# Substitutions in a nanobody modelled against a Mucoromycota Cx9C domain protein

Target sequence: MDDTLAQVQAKCALQLEMYQKCVGNYPDSWDKSCVQQRNALTKCSEEHVGILKYVKQHCTSQIKAYDECLSANQTEPEKCVSALRELYLCTEATSAAYRQQQSKNDATDAKDQPSNTEKQ

Starting nanobody (VHH) sequence: DVQLVESGGGLVQPGGSLRLSCAASGFISNIKNEGWFRQAPGKEREFIGAILLDTNLAWYAYSEKGRFTISRDNSKNTLYLQMNSLRPEDTAVYYCAAFVDVFYYYMTVDYWGQGTLVTVSS

Here is the predicted structure of the unmutated complex.
Amino acid sequence: MDDTLAQVQAKCALQLEMYQKCVGNYPDSWDKSCVQQRNALTKCSEEHVGILKYVKQHCTSQIKAYDECLSANQTEPEKCVSALRELYLCTEATSAAYRQQQSKNDATDAKDQPSNTEKQ
Amino acid sequence: DVQLVESGGGLVQPGGSLRLSCAASGFISNIKNEGWFRQAPGKEREFIGAILLDTNLAWYAYSEKGRFTISRDNSKNTLYLQMNSLRPEDTAVYYCAAFVDVFYYYMTVDYWGQGTLVTVSS
Repeated sequence: MDDTLAQVQAKCALQLEMYQKCVGNYPDSWDKSCVQQRNALTKCSEEHVGILKYVKQHCTSQIKAYDECLSANQTEPEKCVSALRELYLCTEATSAAYRQQQSKNDATDAKDQPSNTEKQ
Repeated sequence: DVQLVESGGGLVQPGGSLRLSCAASGFISNIKNEGWFRQAPGKEREFIGAILLDTNLAWYAYSEKGRFTISRDNSKNTLYLQMNSLRPEDTAVYYCAAFVDVFYYYMTVDYWGQGTLVTVSS
């Protein structure tokens, strides 16, 4: 499969370690106790991990629909399975498109942009 | 790290049933979802469904028609796929997977099992 977590580890190692350490310290309440660490990791990842940035940009409607559904149905999350499924389909399609475009860009950069295209 | 090991595959006749197991070991406490995929010969890997670990809520791909049930025994750290009314087109390698769901809108798979073969044939 892809290596999104490996890219997060490479780009956001500090934030990932802080989050994982917090979760380890609060195994029963990490979803409430580690929000700041999760937010820092999310911000770093969305800024520095291209596939996550691309997915957020292209699946904004599905993310919003799922978030709104969960907010409206806090005691009945099963009502939001359709929205969750649509978000997954968008995420998968967008991720596949991103990887395909990156393969084309890598090949094109090697041919068309000789000196300054290796920014990775 | 997390290791996922599938078992329970084998040969079954059309109309039969089979239960697959996926034992998880190792530790990443931020895993929120576990799920099942399959890959038939010559086809792309296909999502079947997943279970949210905090609510035990199972959800399935739109193409799933109710023959498969996902469940989890948290005391054994084991994920199950119950497959009923099996057909020859269900022949595939079945994979369990774990999703690091810290980015809840990035439903990407981070850990895969080795796969277990299910063959549905007369």

The target is an IMS import disulfide relay-system CHCH-CHCH-like Cx9C domain-containing protein from Mucoromycota, or possibly one domain of it. All structures and binding outcomes here are computed predictions, not experimental measurements. Residues are numbered sequentially along each chain, not by an antibody scheme.

The site is largely helical. Binder CDR3 residues Val102 to Met107 cover a hydrophobic surface including target Leu41, Leu52, Ile63 and Leu87, with hydrogen bonds to target Glu46 and Asp67. In CDR2, binder Trp59 lies against target Val81, Leu84, Arg85 and Tyr88; in CDR1, binder Lys32 meets target Trp30. Each variant is built on the best design so far, called the working design, and all substitutions are in the binder.

## Leu57Lys + Val102Lys + Phe103Gln + Val109Tyr

Set against the starting design, this variant has far inferior predicted binding. Originally, binder Leu57 rests on target Pro77 and Glu78, binder Val102 and Phe103 share target Leu41, and binder Val109 grazes target Asp2. No reliable pose emerges for the variant. Placing polar groups against hydrophobic surface is a plausible cost.

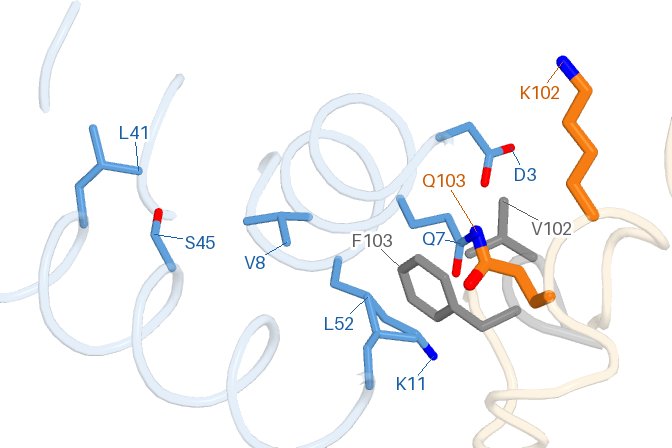
Phe103Gln and Val102Lys, with old side chains gray, new ones orange, and target residues including Leu41, Ser45 and Leu52 blue. Each close-up shows one of several predicted models, with close polar atoms joined by dashes; only those that persist from model to model count as bonds in the text.

## Leu57Arg + Val102Leu + Tyr106Trp + Asp110Val

This combination is predicted to disfavor complex formation. Beforehand, binder Tyr106 sits against target Leu52 and Val55, while binder Asp110 only brushes target Leu5. The new arrangement is uncertain. The larger indole may fit poorly, or a charge at binder position 57 may replace useful nonpolar contact.

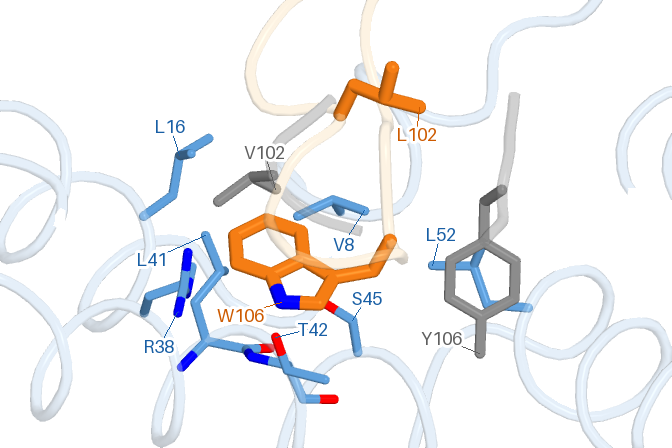
Tyr106Trp and Val102Leu superimposed on the earlier pose, with target Leu41, Thr42 and Leu52.

## Tyr105His + Tyr111Val

Relative to the working design, predicted binding deteriorates sharply. Binder Tyr105 hydrogen-bonds to target Glu46 and contacts target Lys56, Ile63 and Leu87, whereas binder Tyr111 scarcely reaches target Leu5. The variant cannot be placed confidently, but the smaller, more polar histidine may suit that partly hydrophobic patch poorly.

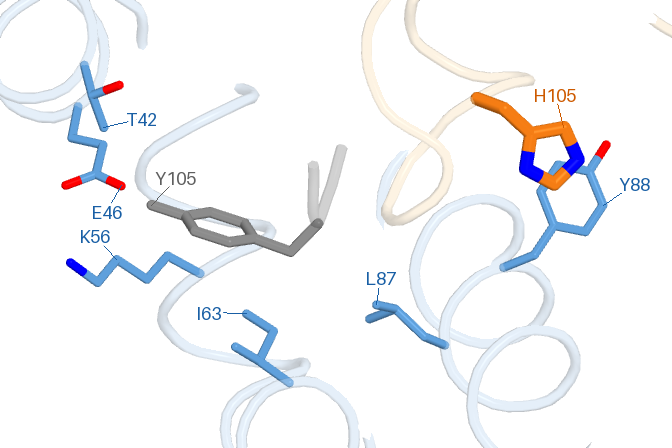
Tyr105His overlaid on the earlier pose, with target Glu46, Lys56, Ile63 and Leu87.

## Phe103Met + Tyr104Arg + Tyr106Asp + Asp110Tyr

Engineered into the working design, these substitutions loosen modelled binding. They remove CDR3 rings that cover target Leu41, Leu52, Val55 and Tyr66, and no dependable pose results. Burying aspartate near target Leu52 would be costly, although its effect is not isolated.

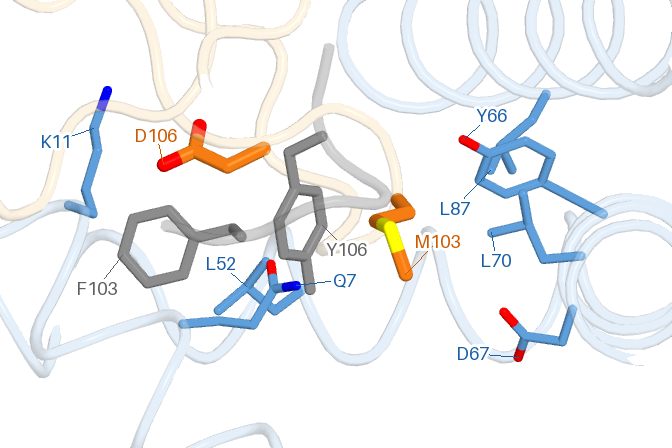
Tyr106Asp and Phe103Met, with target Leu52, Tyr66, Asp67 and Leu87.

## Phe103Leu + Tyr104Val

This variant is essentially indistinguishable from the working design in predicted binding and is not retained. Binder Leu103 keeps target Leu52 but gives up target Leu41, Thr42 and Ser45. Binder Val104 loses the tyrosine's hold on target Tyr66 and Asp67, and binder Tyr105 loses its hydrogen bond to target Glu46. New contacts may compensate, including a salt bridge from binder Asp101 to target Arg38 and a backbone hydrogen bond between binder Ser29 and target Trp30.

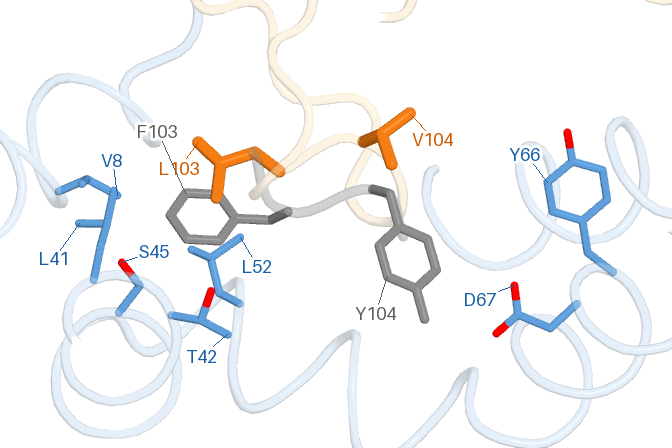
Phe103Leu and Tyr104Val, with target Leu41, Leu52, Tyr66 and Asp67.

## Tyr105Gln + Tyr111Phe

This pair is expected to strongly disfavor complex formation. The new contacts cannot be assigned. Because the change at binder position 111 is conservative and peripheral, the likelier cause is polar glutamine replacing the ring beside target Ile63 and Leu87.

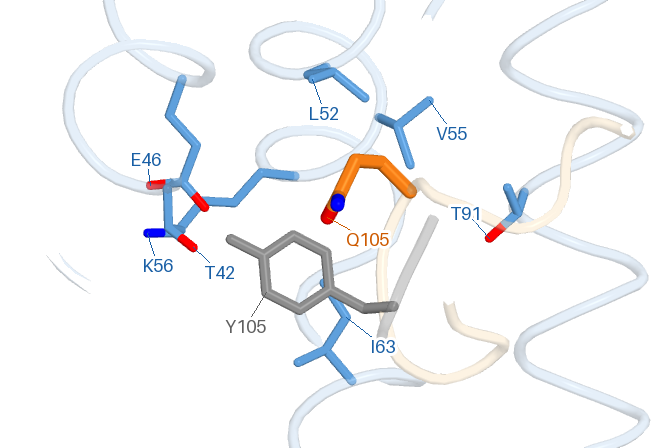
Tyr105Gln superimposed on the earlier pose, with target Glu46, Lys56 and Ile63.

## Leu57Ile + Val100Lys + Tyr104Phe + Tyr105Phe

Computed binding deteriorates greatly relative to the working design. The phenylalanines lack the hydroxyls available for hydrogen bonding to target Asp67 and Glu46, and lysine adds charge where binder Val100 skims target Leu5. Either change could matter, but without a trustworthy pose the cause remains open.

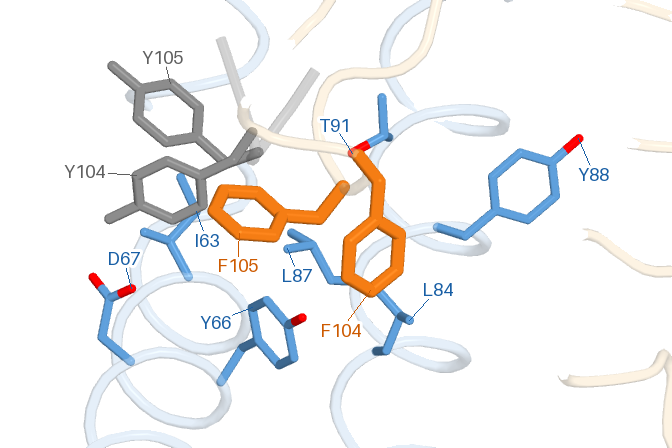
Tyr105Phe and Tyr104Phe overlaid on the earlier pose, with target Ile63, Tyr66 and Asp67.

## Asn30Phe + Asn33Gln + Thr108Pro + Asp110Arg

Introduced together, these substitutions greatly tighten predicted binding, and the variant becomes the working design. In CDR1, binder Phe30 lies against target Tyr19 and Trp30, where asparagine only grazed the former. In CDR3, binder Arg110 forms a salt bridge with target Glu92, replacing a marginal contact with target Leu5. Binder Gln33 and Pro108 touch the target only lightly, while binder Val109 gains packing against target Leu5 and Leu52.

Aromatic burial and charge complementarity are plausible contributors, and proline may stiffen the loop, but no substitution can be credited alone.

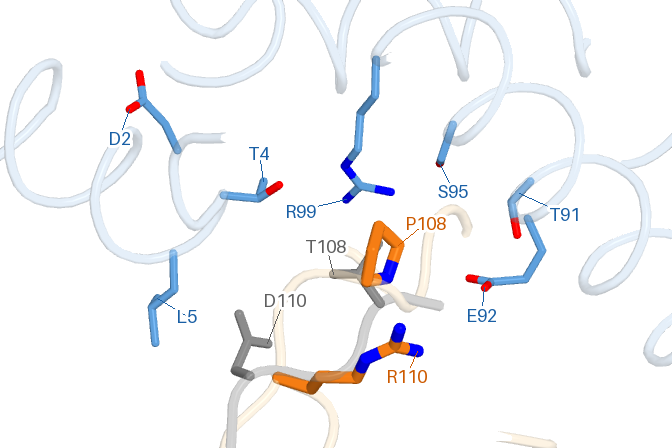
Thr108Pro and Asp110Arg, with target Thr4, Leu5, Glu92 and Ser95.

## Trp59Leu + Arg110Val

Compared with the new working design, this variant is far inferior in modelled binding. It removes both the indole spanning target Val81, Leu84, Arg85 and Tyr88 and the charge paired with target Glu92. Its pose is unresolved; leucine probably covers less of the helix, and valine cannot form a salt bridge.

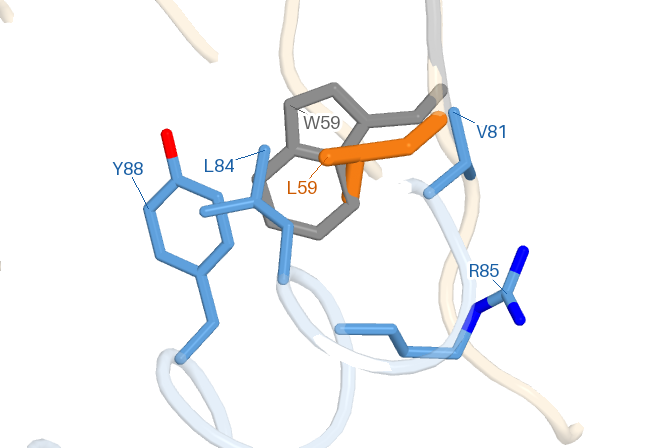
Trp59Leu, with target Val81, Leu84, Arg85 and Tyr88.

## Lys32Asp + Val102Ile

These substitutions are predicted to leave complex formation about unaffected and are not carried forward. Binder Asp32 loses the lysine's contact with target Trp30 and its salt bridge to target Asp31. Binder Ile102 keeps target Leu41 but not target Tyr19 or Thr42. The lost contacts appear dispensable here.

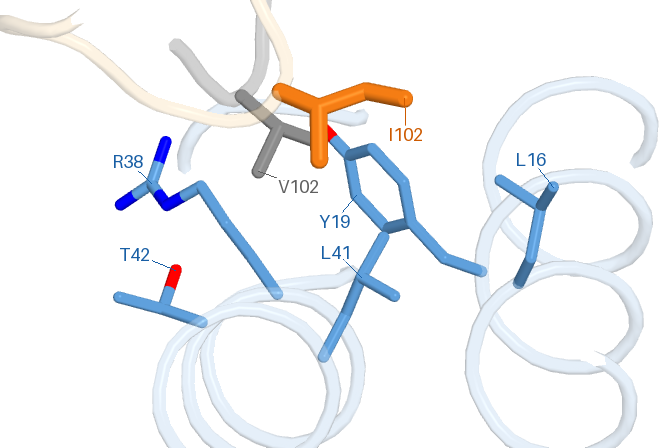
Val102Ile, with target Tyr19, Leu41 and Thr42.

## Lys32Tyr + Leu57Trp

Against the working design, predicted binding deteriorates markedly. Binder Tyr32 makes no stable contact, and binder Trp57 keeps target Glu78 while losing target Pro77 and Val81. Elsewhere, binder Tyr106 gains target Asp2 and Thr4, and binder Arg110 loses its bridge to target Glu92. Since losing the lysine is tolerated in the preceding variant, the added bulk may be shifting the wider interface.

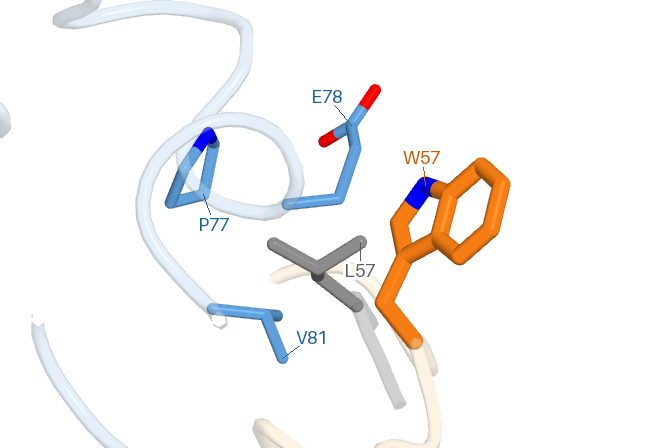
Leu57Trp, with target Pro77, Glu78 and Val81.

## Lys32Arg + Leu52Tyr + Asp101Glu + Tyr111Ile

Built into the working design, this set greatly loosens computed binding. Beforehand, binder Leu52 in CDR2 contacts target Leu84, binder Asp101 engages target Tyr19, Trp30 and Arg38, and binder Tyr111 rests on target Leu5. The charges are conserved, so altered shape may be responsible, but no reliable pose shows how.

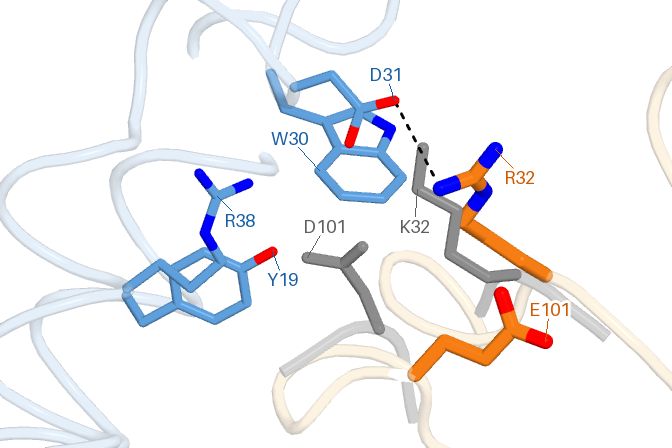
Lys32Arg and Asp101Glu, with target Tyr19, Trp30, Asp31 and Arg38.

## Gln33Trp + Asp101Glu + Tyr104Lys + Tyr105His

This variant's predicted binding is far inferior to that of the working design. Binder Lys104 makes no lasting contact, and binder His105 leaves target Ile63 for target Tyr66 and Asp67, the former partners of binder Tyr104. Binder Glu101 keeps the bridge to target Arg38 but loses the hydrogen bond to target Tyr19. Although binder Trp33 gains target Leu84, binder Tyr106 and Val109 both leave target Leu52, suggesting an unfavorable rearrangement of CDR3.

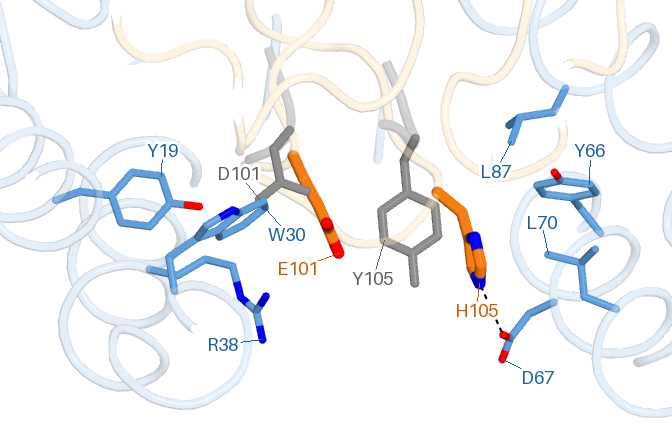
Tyr105His and Asp101Glu, with target Tyr19, Arg38, Tyr66 and Asp67.

## Lys32Arg + Val102Leu + Tyr105Ile + Pro108Glu

This combination is expected to leave complex formation roughly unchanged and is not adopted. Binder Ile105 preserves contact with target Ile63, as binder Leu102 does with target Leu41, suggesting that aliphatic side chains can serve at both positions. Binder Arg32 loses the bridge to target Asp31. Unlike the lightly touching proline, binder Glu108 bonds to target Ser95 and Arg99, a gain perhaps offset by repulsion from target Glu92.

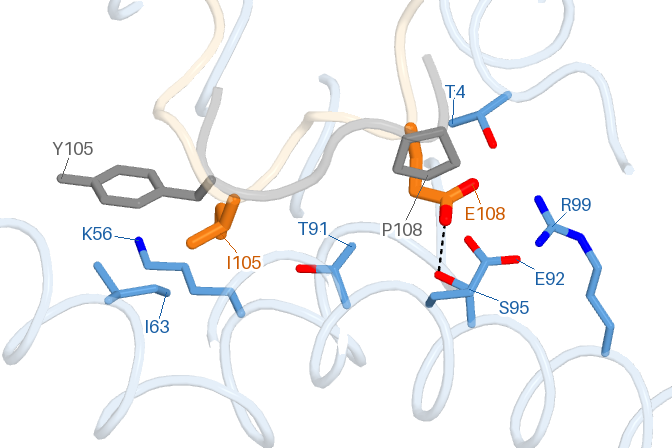
Pro108Glu and Tyr105Ile, with target Ile63, Glu92, Ser95 and Arg99.

## Gln33Trp + Trp59Val + Phe103Trp + Val109Phe

Relative to the working design, modelled binding deteriorates steeply. Binder Phe103 and Val109 both adjoin target Leu52, where larger rings may crowd, while valine is unlikely to match the reach of binder Trp59. The variant has no well-defined pose to distinguish these explanations.

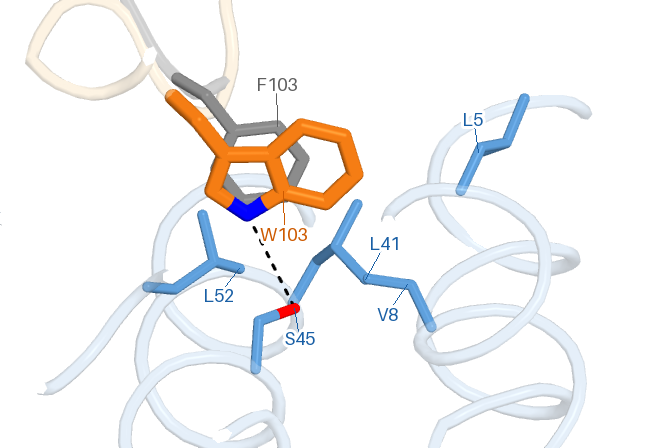
Phe103Trp, with target Leu41, Ser45 and Leu52.

## Phe99Tyr + Asp101Pro

Engineered into the working design, this CDR3 pair tightens predicted binding and is retained. Binder Tyr99 contacts and hydrogen-bonds to target Tyr88, whereas phenylalanine had no stable partner. Binder Pro101 gives up the bridge to target Arg38 but nestles against target Tyr19 and Trp30, with a backbone hydrogen bond to the former. Binder Gln33 also gains a hydrogen bond to target Tyr88, and binder framework residues Phe37 and Arg45 reach target Glu92 and Asp2, respectively. The added hydroxyl and the rigid, nonpolar proline ring may both contribute.

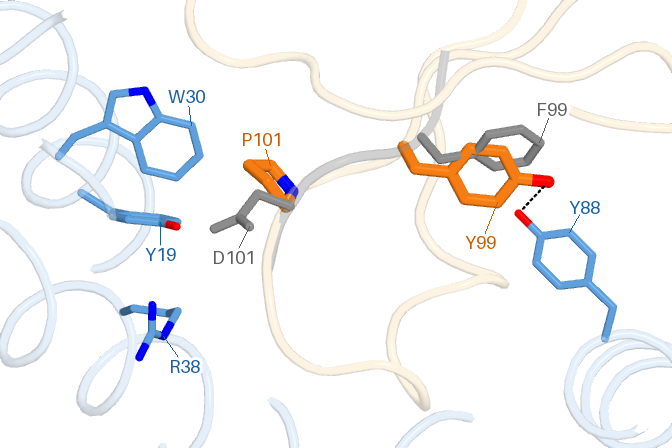
Asp101Pro and Phe99Tyr, with target Tyr19, Trp30, Arg38 and Tyr88.

## The resulting design and the target's preferences

Best design overall: DVQLVESGGGLVQPGGSLRLSCAASGFISFIKQEGWFRQAPGKEREFIGAILLDTNLAWYAYSEKGRFTISRDNSKNTLYLQMNSLRPEDTAVYYCAAYVPVFYYYMPVRYWGQGTLVTVSS

It carries Asn30Phe + Asn33Gln + Phe99Tyr + Asp101Pro + Thr108Pro + Asp110Arg. Its interface is confidently modelled, and its predicted binding is far better than that of the starting nanobody.

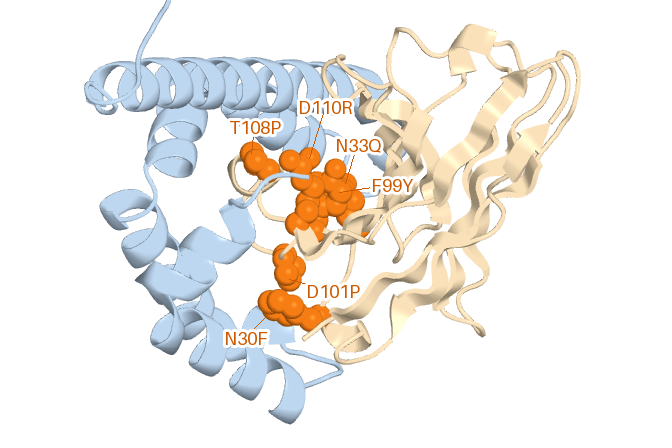
The final complex, with the target pale blue, the binder pale orange and side chains that differ from the start as orange spheres.

The predictions favor a broad hydrophobic interface with matched polar partners. On the binder, this means Phe30 and Pro101 at the target's Tyr19 and Trp30 patch; Trp59, Gln33 and Tyr99 around target Tyr88; and a positive charge at position 110, near target Asp2 and Glu92. Binder positions 102 to 107 and 109 suit nonpolar or aromatic side chains, with aliphatic replacements tolerated at 102 to 105. The salt bridge from binder Lys32 appears optional.

The predictions disfavor combinations that shrink binder Trp59, replace binder Leu57, put histidine or glutamine at binder position 105, or introduce charge at binder positions 100, 102, 104 or 106. Every variant carries multiple substitutions, so these preferences for individual positions remain inferences.